How does a binder hold a surface where exposed proline and phenylalanine rings lie near charges of both signs? The rings offer nonpolar surface to cover, while a charge that suits one neighbour may repel the next. This site on large ribosomal subunit protein eL30 poses that problem for a nanobody. Every structure and change in binding described here comes from computation, not measurement.

The target sequence: MLELGKKIAQAVATGKVIIGTERSLKALKRGQAKLVIVASNCAPEALEDAQHYSRLSGVELRVYEGDNVSLGLACGKPFSVDMLVVLDPGSSNILGTEGRR

The starting nanobody: EVQLVESGGGLVQPGGSLTLSCAASGSSFSSYILAWYRQAPGKKRELVAGIDPDGRTFYMDSVKGRFTISRDNAKNSVYLQMNSLRAEDTAVYYCAAFGRTGPGTFDEYWGQGTLVTVSS

Numbering is sequential along each chain and follows no antibody scheme. All changes are in the binder, and each round is built on and compared with the working design, the best so far.

Is the predicted effect of p.Ile33Val, p.Gly104Thr and p.Thr105Arg on affinity positive, negative or null? Strongly negative. Ile33 in CDR1 rests on target Pro78 and Phe79, while in CDR3 Gly104 grazes target Gly20 and Thr21, and Thr105 grazes target Glu22 and Arg23. The variant cannot be placed reliably. Valine may cover the rings less well and arginine may repel target Arg23, but neither is tested alone.

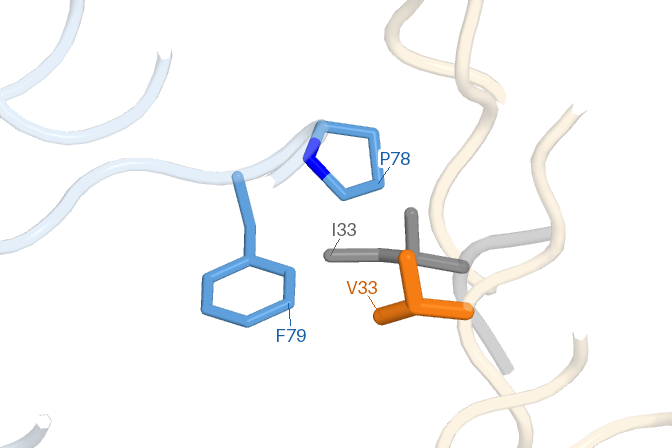
The p.Ile33Val change beside target Pro78 and Phe79, with the old side chain gray, the new one orange and target residues blue. These views use one predicted model apiece and draw its polar contacts as dashes; some don't hold up in repeat predictions, and the text doesn't count them.

Are p.Thr101Val and p.Thr105Tyr predicted to weaken the interaction? Yes, they weaken it. Of these CDR3 threonines, Thr101 has no lasting contact and Thr105 only brushes target Glu22 and Arg23. With no trustworthy structure for the variant, those slight contacts leave the loss unexplained.

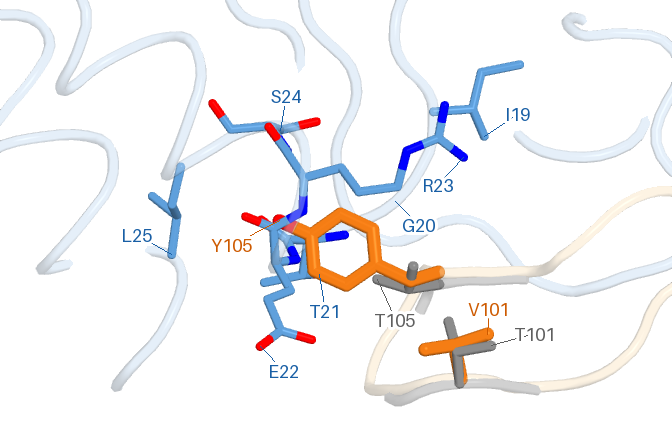
The p.Thr105Tyr and p.Thr101Val changes, laid onto the earlier pose beside target Ile19 through Leu25.

Is the variant with p.Ile33Asp and p.Thr105Arg expected to bind worse? Yes, far worse. Its position on the target is uncertain. Aspartate would put a water-loving charge where isoleucine covers target Pro78 and Phe79, and arginine would again approach target Arg23, so either could be costly.

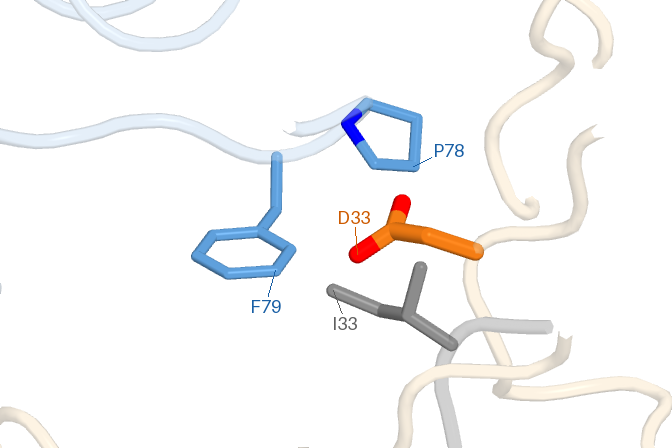
The p.Ile33Asp change beside target Pro78 and Phe79.

Is the modelled effect of p.Phe58Val and p.Glu108Leu on affinity positive, negative or null? Essentially null, so the starting design stays. In CDR2, valine lies against target Leu73 and Pro78 as phenylalanine does. In CDR3, leucine gives up the salt bridge from Glu108 to target Lys77. Neither the ring nor the bridge seems essential, unless the changes offset each other.

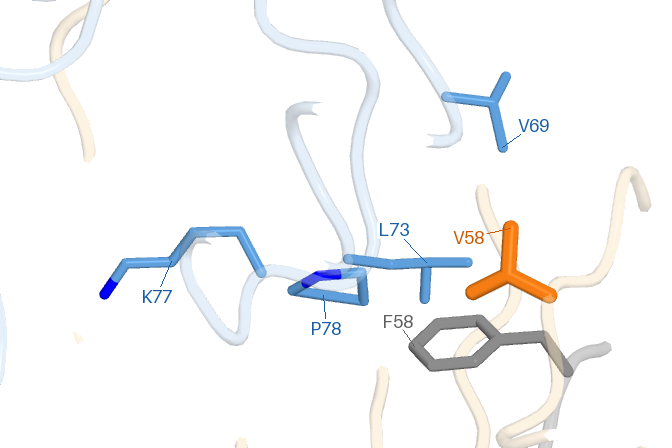
The p.Phe58Val change with target Val69, Leu73, Lys77 and Pro78.

Do p.Ile33Phe and p.Thr105Pro weaken the computed interaction? No, it is essentially unaffected, and neither is kept. Phe33 covers target Pro78 and Phe79 like isoleucine, suggesting room for another nonpolar shape. Pro105 turns a glancing contact into packing against target Arg23, while binder Leu47 loses touch with target Pro78.

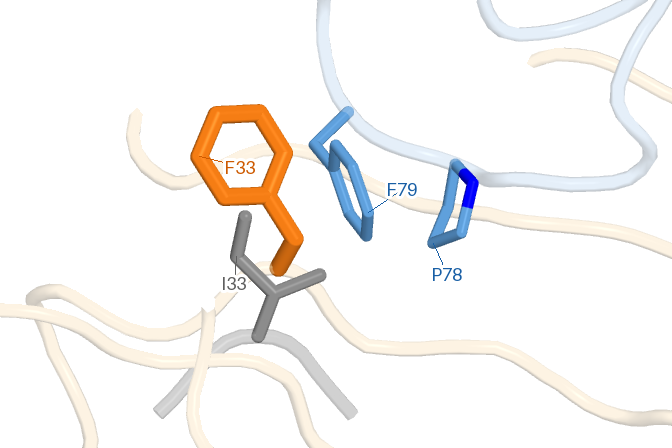
The p.Ile33Phe change beside target Pro78 and Phe79.

Is the variant with p.Gly99Ala and p.Thr105Asp predicted to bind worse? No, better, and both enter the working design. CDR3 position 99 has no stable contact before or after. Asp105 settles against target Gly20 and Arg23, where threonine only skims the surface. Its negative charge plausibly suits that arginine despite nearby target Glu22, though Ala99 could also help by shaping the loop.

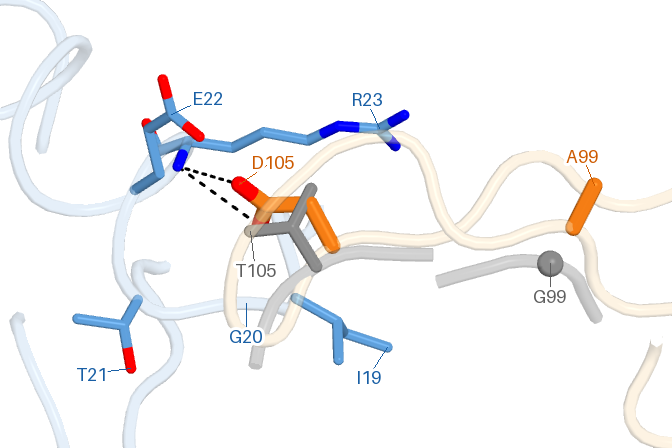
The p.Thr105Asp and p.Gly99Ala changes with target Ile19 through Arg23.

Is the predicted effect of p.Ile33Tyr, p.Gly50Gln and p.Phe58Ile on affinity positive, negative or null? Strongly negative. Ile33 covers target Pro78 and Phe79, Gly50 in CDR2 just reaches that proline, and Phe58 meets target Leu73. No dependable complex emerges. Larger, more polar groups at 33 and 50 might crowd the proline.

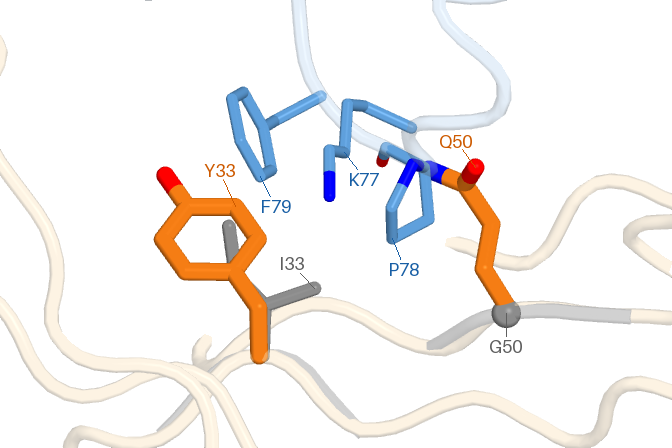
The p.Ile33Tyr and p.Gly50Gln changes, laid onto the earlier pose beside target Lys77, Pro78 and Phe79.

Do p.Asp105Gln and p.Glu108Tyr weaken the modelled interaction? Yes, greatly. They remove two acids, one against target Gly20 and Arg23 and one paired with target Lys77, and leave the binding geometry unresolved. Since leucine at 108 is tolerated in an earlier round, losing Asp105 or adding tyrosine's bulk seems likelier to matter than losing the lysine pairing.

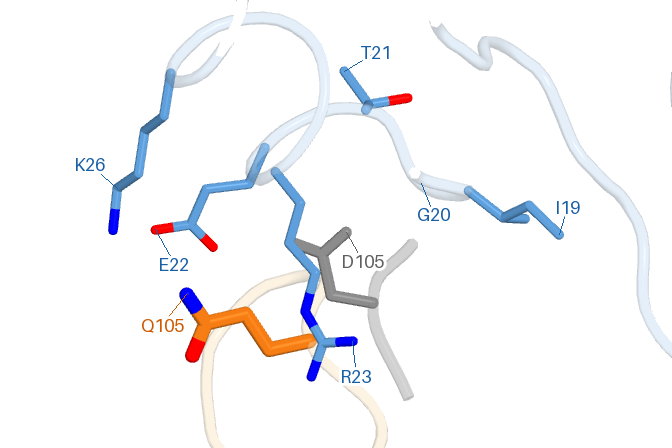
The p.Asp105Gln change, laid onto the earlier pose beside target Ile19 through Arg23 and Lys26.

Is the variant with p.Phe58Pro, p.Gly102Tyr and p.Pro103Tyr expected to bind worse? No, about equally, and the working design stands. Pro58 keeps the contact with target Leu73 and adds target Pro78. In CDR3, position 102 still finds no steady partner, and Tyr103 merely brushes target Glu22, much as proline does, so the new rings apparently add little.

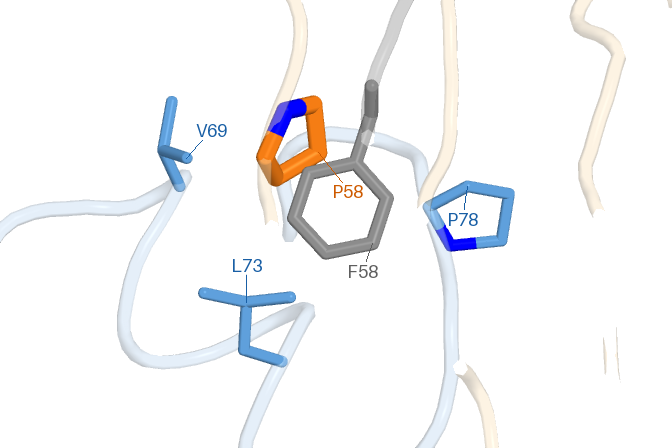
The p.Phe58Pro change with target Val69, Leu73 and Pro78.

Is the computed effect of p.Ala35Lys and p.Asp105Leu on affinity positive, negative or null? Strongly negative. The variant has no convincing placement. Lysine may force a long, charged chain where Ala35 in CDR1 meets target Pro78, and leucine removes the acid beside target Arg23.

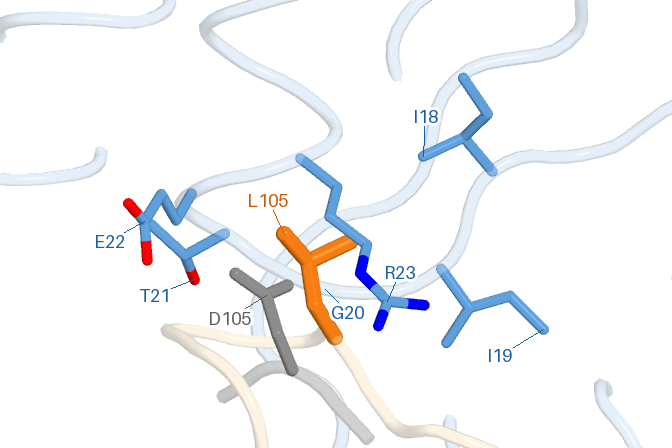
The p.Asp105Leu change, laid onto the earlier pose beside target Ile18 through Arg23.

Are p.Gly102Asn and p.Pro103Arg predicted to weaken the interaction? No, it tightens greatly, and both join the working design. These positions go from little or no contact to resting on target Glu22, with which Arg103 forms a salt bridge. Binder Asp105 gains a hydrogen bond to the backbone of target Thr21, while binder Ala35 eases off target Pro78. Pairing the glutamate is a plausible source of the gain, though the changes share the credit.

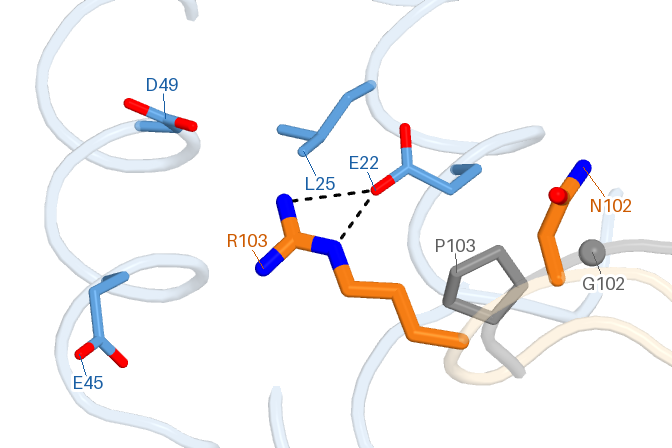
The p.Pro103Arg and p.Gly102Asn changes with target Glu22, Leu25, Glu45 and Asp49.

Is the variant with p.Arg103Lys and p.Asp105Gln predicted to bind worse? Yes, far worse. In the working design, Asp105 hydrogen-bonds to the backbone of target Thr21, Glu22 and Arg23 and forms a salt bridge with that arginine. Gln105 only leans on the arginine, and Lys103, though positive, loses the bridge to target Glu22. The binder shifts, and its Phe106 backbone and Asp107 side chain release target Arg23, suggesting that these contacts depend on one another.

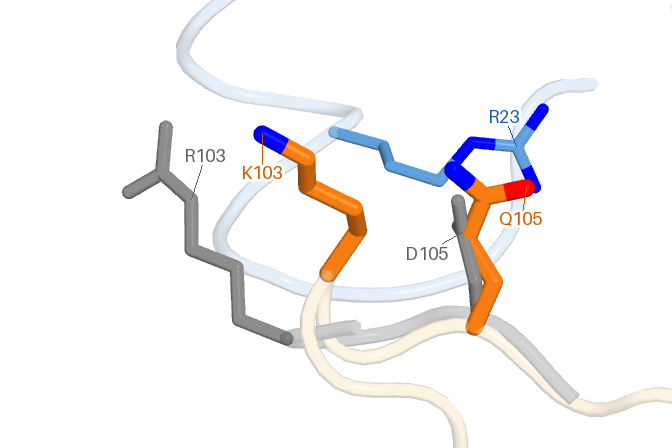
The p.Asp105Gln and p.Arg103Lys changes near target Arg23, with the old binder laid onto the new pose.

Is the modelled effect of p.Gly104His and p.Asp105Gln on affinity positive, negative or null? Strongly negative. His104 trades glycine's faint contacts for another with target Glu22. Gln105 holds none of aspartate's contacts, and binder Phe106 and Asp107 again lose their bonds to target Arg23. A longer, neutral amide seems a poor substitute, although histidine may also distort the loop.

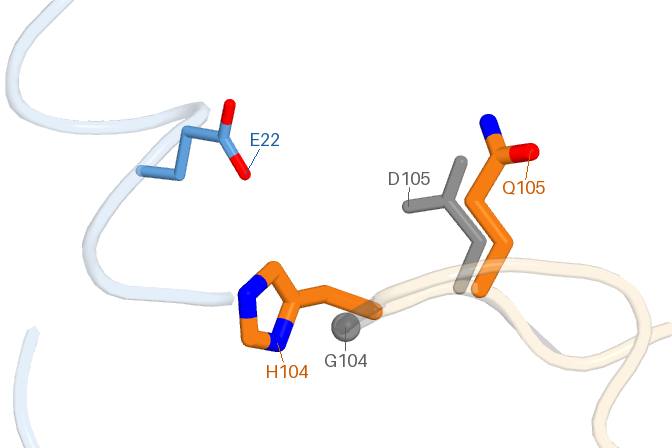
The p.Asp105Gln and p.Gly104His changes near target Glu22, with the old binder laid onto the new pose.

Do p.Ile33Val, p.Thr101Met and p.Asp105Leu weaken the computed interaction? Yes, severely. Val33 keeps target Pro78 but loses Phe79, and Met101 loses a light touch on target Arg23. Leu105 lies against that arginine, but its side chain cannot form hydrogen bonds. The binder moves and its neighbouring bonds to the arginine break, so both the nonpolar and polar patches probably suffer.

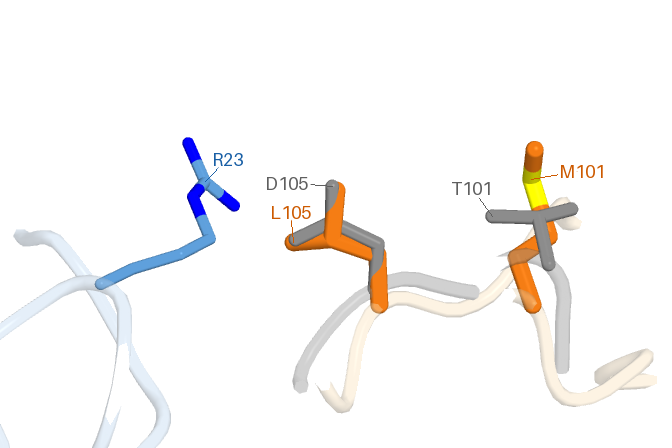
The p.Asp105Leu and p.Thr101Met changes near target Arg23, with the old binder laid onto the new pose.

Is the variant with p.Ala35Ser, p.Asp105Arg and p.Asp107Ser expected to bind worse? Yes, much worse. Ala35 now only grazes target Pro78, whereas both CDR3 aspartates form salt bridges with target Arg23. No reliable structure results, but replacing those acids with a positive and a neutral residue could turn attraction into repulsion.

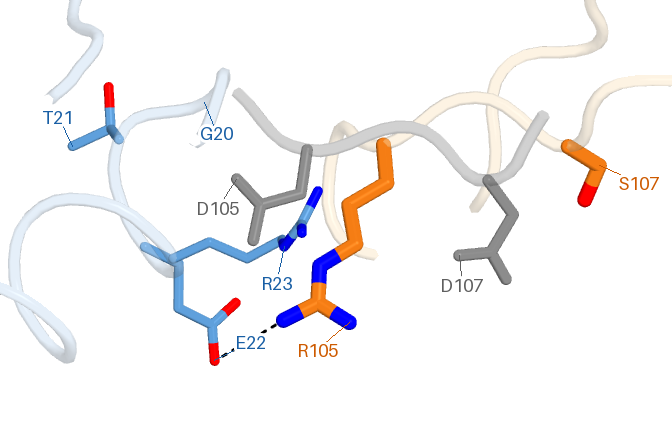
The p.Asp105Arg and p.Asp107Ser changes with target Gly20 through Arg23.

Is the predicted effect of p.Gly104Ala and p.Asp105Glu on affinity positive, negative or null? Strongly negative. Glu105 keeps the salt bridge to target Arg23 but loses the backbone hydrogen bonds. Ala104 lacks glycine's light contacts, and binder Arg103 loses its bridge to target Glu22. Charge alone appears insufficient: glutamate may be too long, or the loop may need glycine's flexibility.

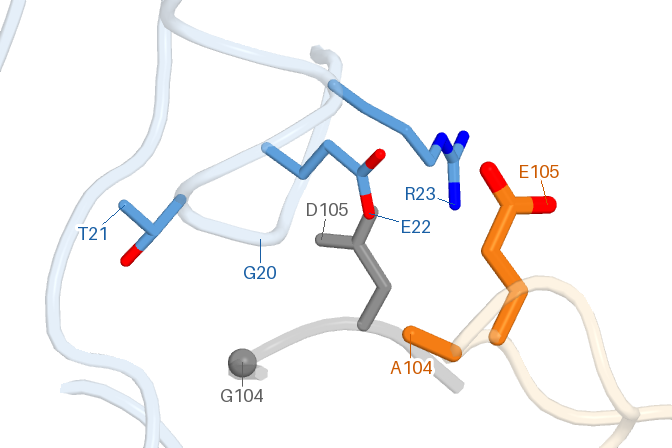
The p.Asp105Glu and p.Gly104Ala changes with target Gly20 through Arg23.

Do p.Arg103Pro and p.Asp107Glu weaken the modelled interaction? Yes, greatly. Pro103 gives up the salt bridge to target Glu22, and Glu107 the one to target Arg23. Binder Phe106 loses its backbone hydrogen bond, and binder Asp105 sits close to the like charge of target Glu22. Asp105 apparently needs support from its neighbours.

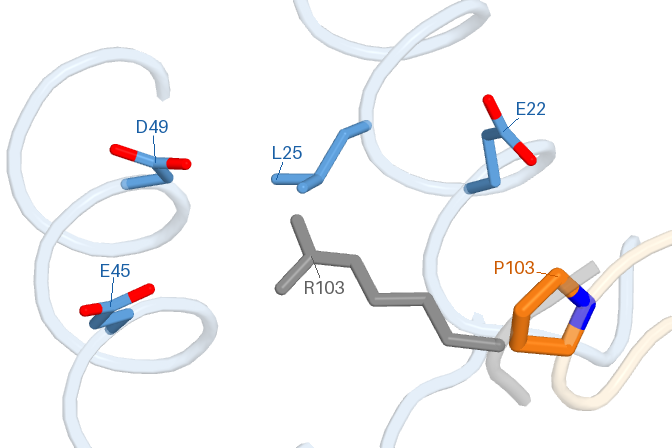
The p.Arg103Pro change with target Glu22, Leu25, Glu45 and Asp49.

Is the variant with p.Ser28Thr, p.Phe106Tyr and p.Glu108Asp predicted to bind worse? No, better, and it becomes the working design. CDR1 position 28 makes no lasting contact either way. In CDR3, Tyr106 retains phenylalanine's packing on target Phe79 and its backbone hydrogen bond to target Arg23. Asp108 loses the salt bridge to target Lys77, and binder Asp105 loses its own to target Arg23. The contacts do not explain this gain.

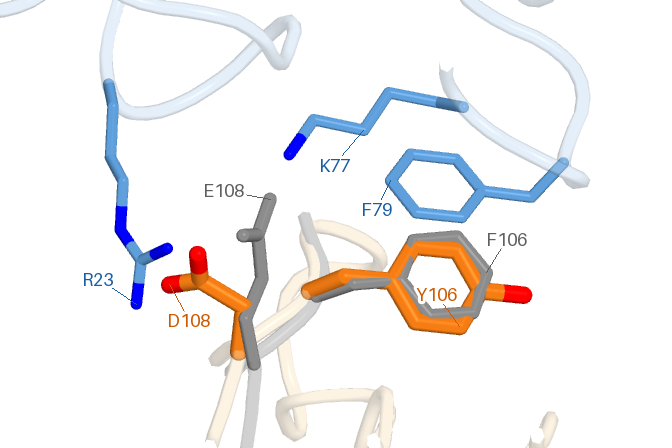
The p.Phe106Tyr and p.Glu108Asp changes with target Arg23, Lys77 and Phe79.

Is the computed effect of p.Asp105Thr, p.Tyr106Phe and p.Asp108Glu on affinity positive, negative or null? Strongly negative. Glu108 regains its bridge to target Lys77, but Thr105 loses the hydrogen bonds to the target backbone, and binder positions 106 and 107 lose their bonds to target Arg23. Because Phe106 and Glu108 coexist with that network in the previous working design, losing Asp105 is the likeliest cause.

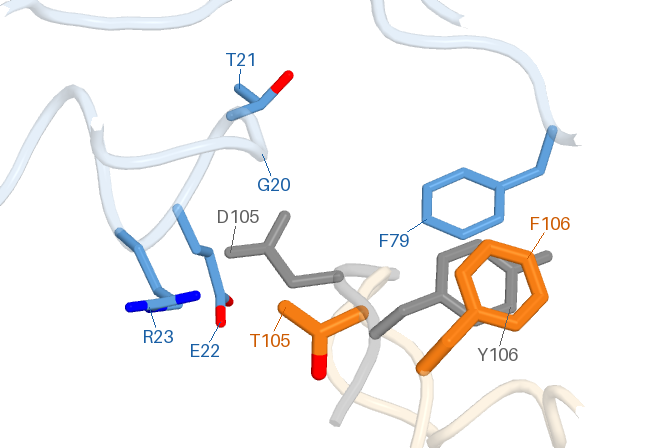
The p.Asp105Thr and p.Tyr106Phe changes with target Gly20 through Arg23 and Phe79.

The best design overall carries p.Ser28Thr, p.Gly99Ala, p.Gly102Asn, p.Pro103Arg, p.Thr105Asp, p.Phe106Tyr and p.Glu108Asp. It is predicted to bind far better than the start, with a confidently modelled interface.

Its sequence: EVQLVESGGGLVQPGGSLTLSCAASGSTFSSYILAWYRQAPGKKRELVAGIDPDGRTFYMDSVKGRFTISRDNAKNSVYLQMNSLRAEDTAVYYCAAFARTNRGDYDDYWGQGTLVTVSS

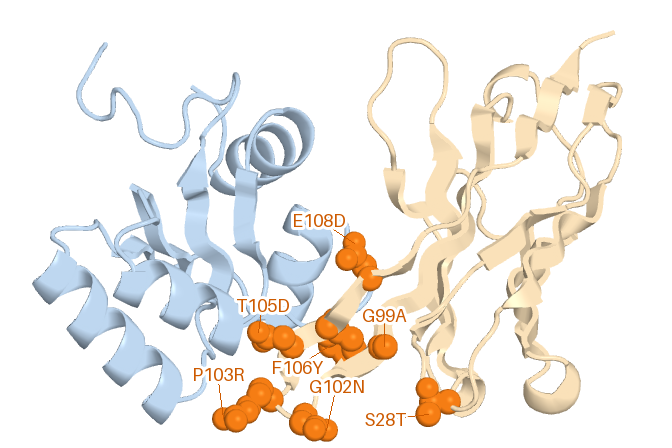
The whole final complex, with the target pale blue, the binder pale orange and side chains that differ from the start as orange spheres.

What does this target want from a binder? Around target Pro78 and Phe79, the predictions favor nonpolar cover from binder Ile33, Leu47, Phe98 and the ring at 106. Framework Tyr37 hydrogen-bonds to the backbone of target Gly76, and framework Lys44 rests on target Ala13. Binder position 58 accepts several nonpolar shapes against target Leu73, and a salt bridge to target Lys77 appears dispensable.

Along target Gly20 through Arg23, the predictions favor a precisely fitted CDR3: Asp105 bonding to the target backbone, Arg103 against target Glu22, and Asp107 paired with target Arg23, with Asn102 and Gly104 alongside. Although no change is tested alone, they argue against charge or polar bulk near target Pro78, larger residues at binder position 104, and replacing Asp105, even with glutamate.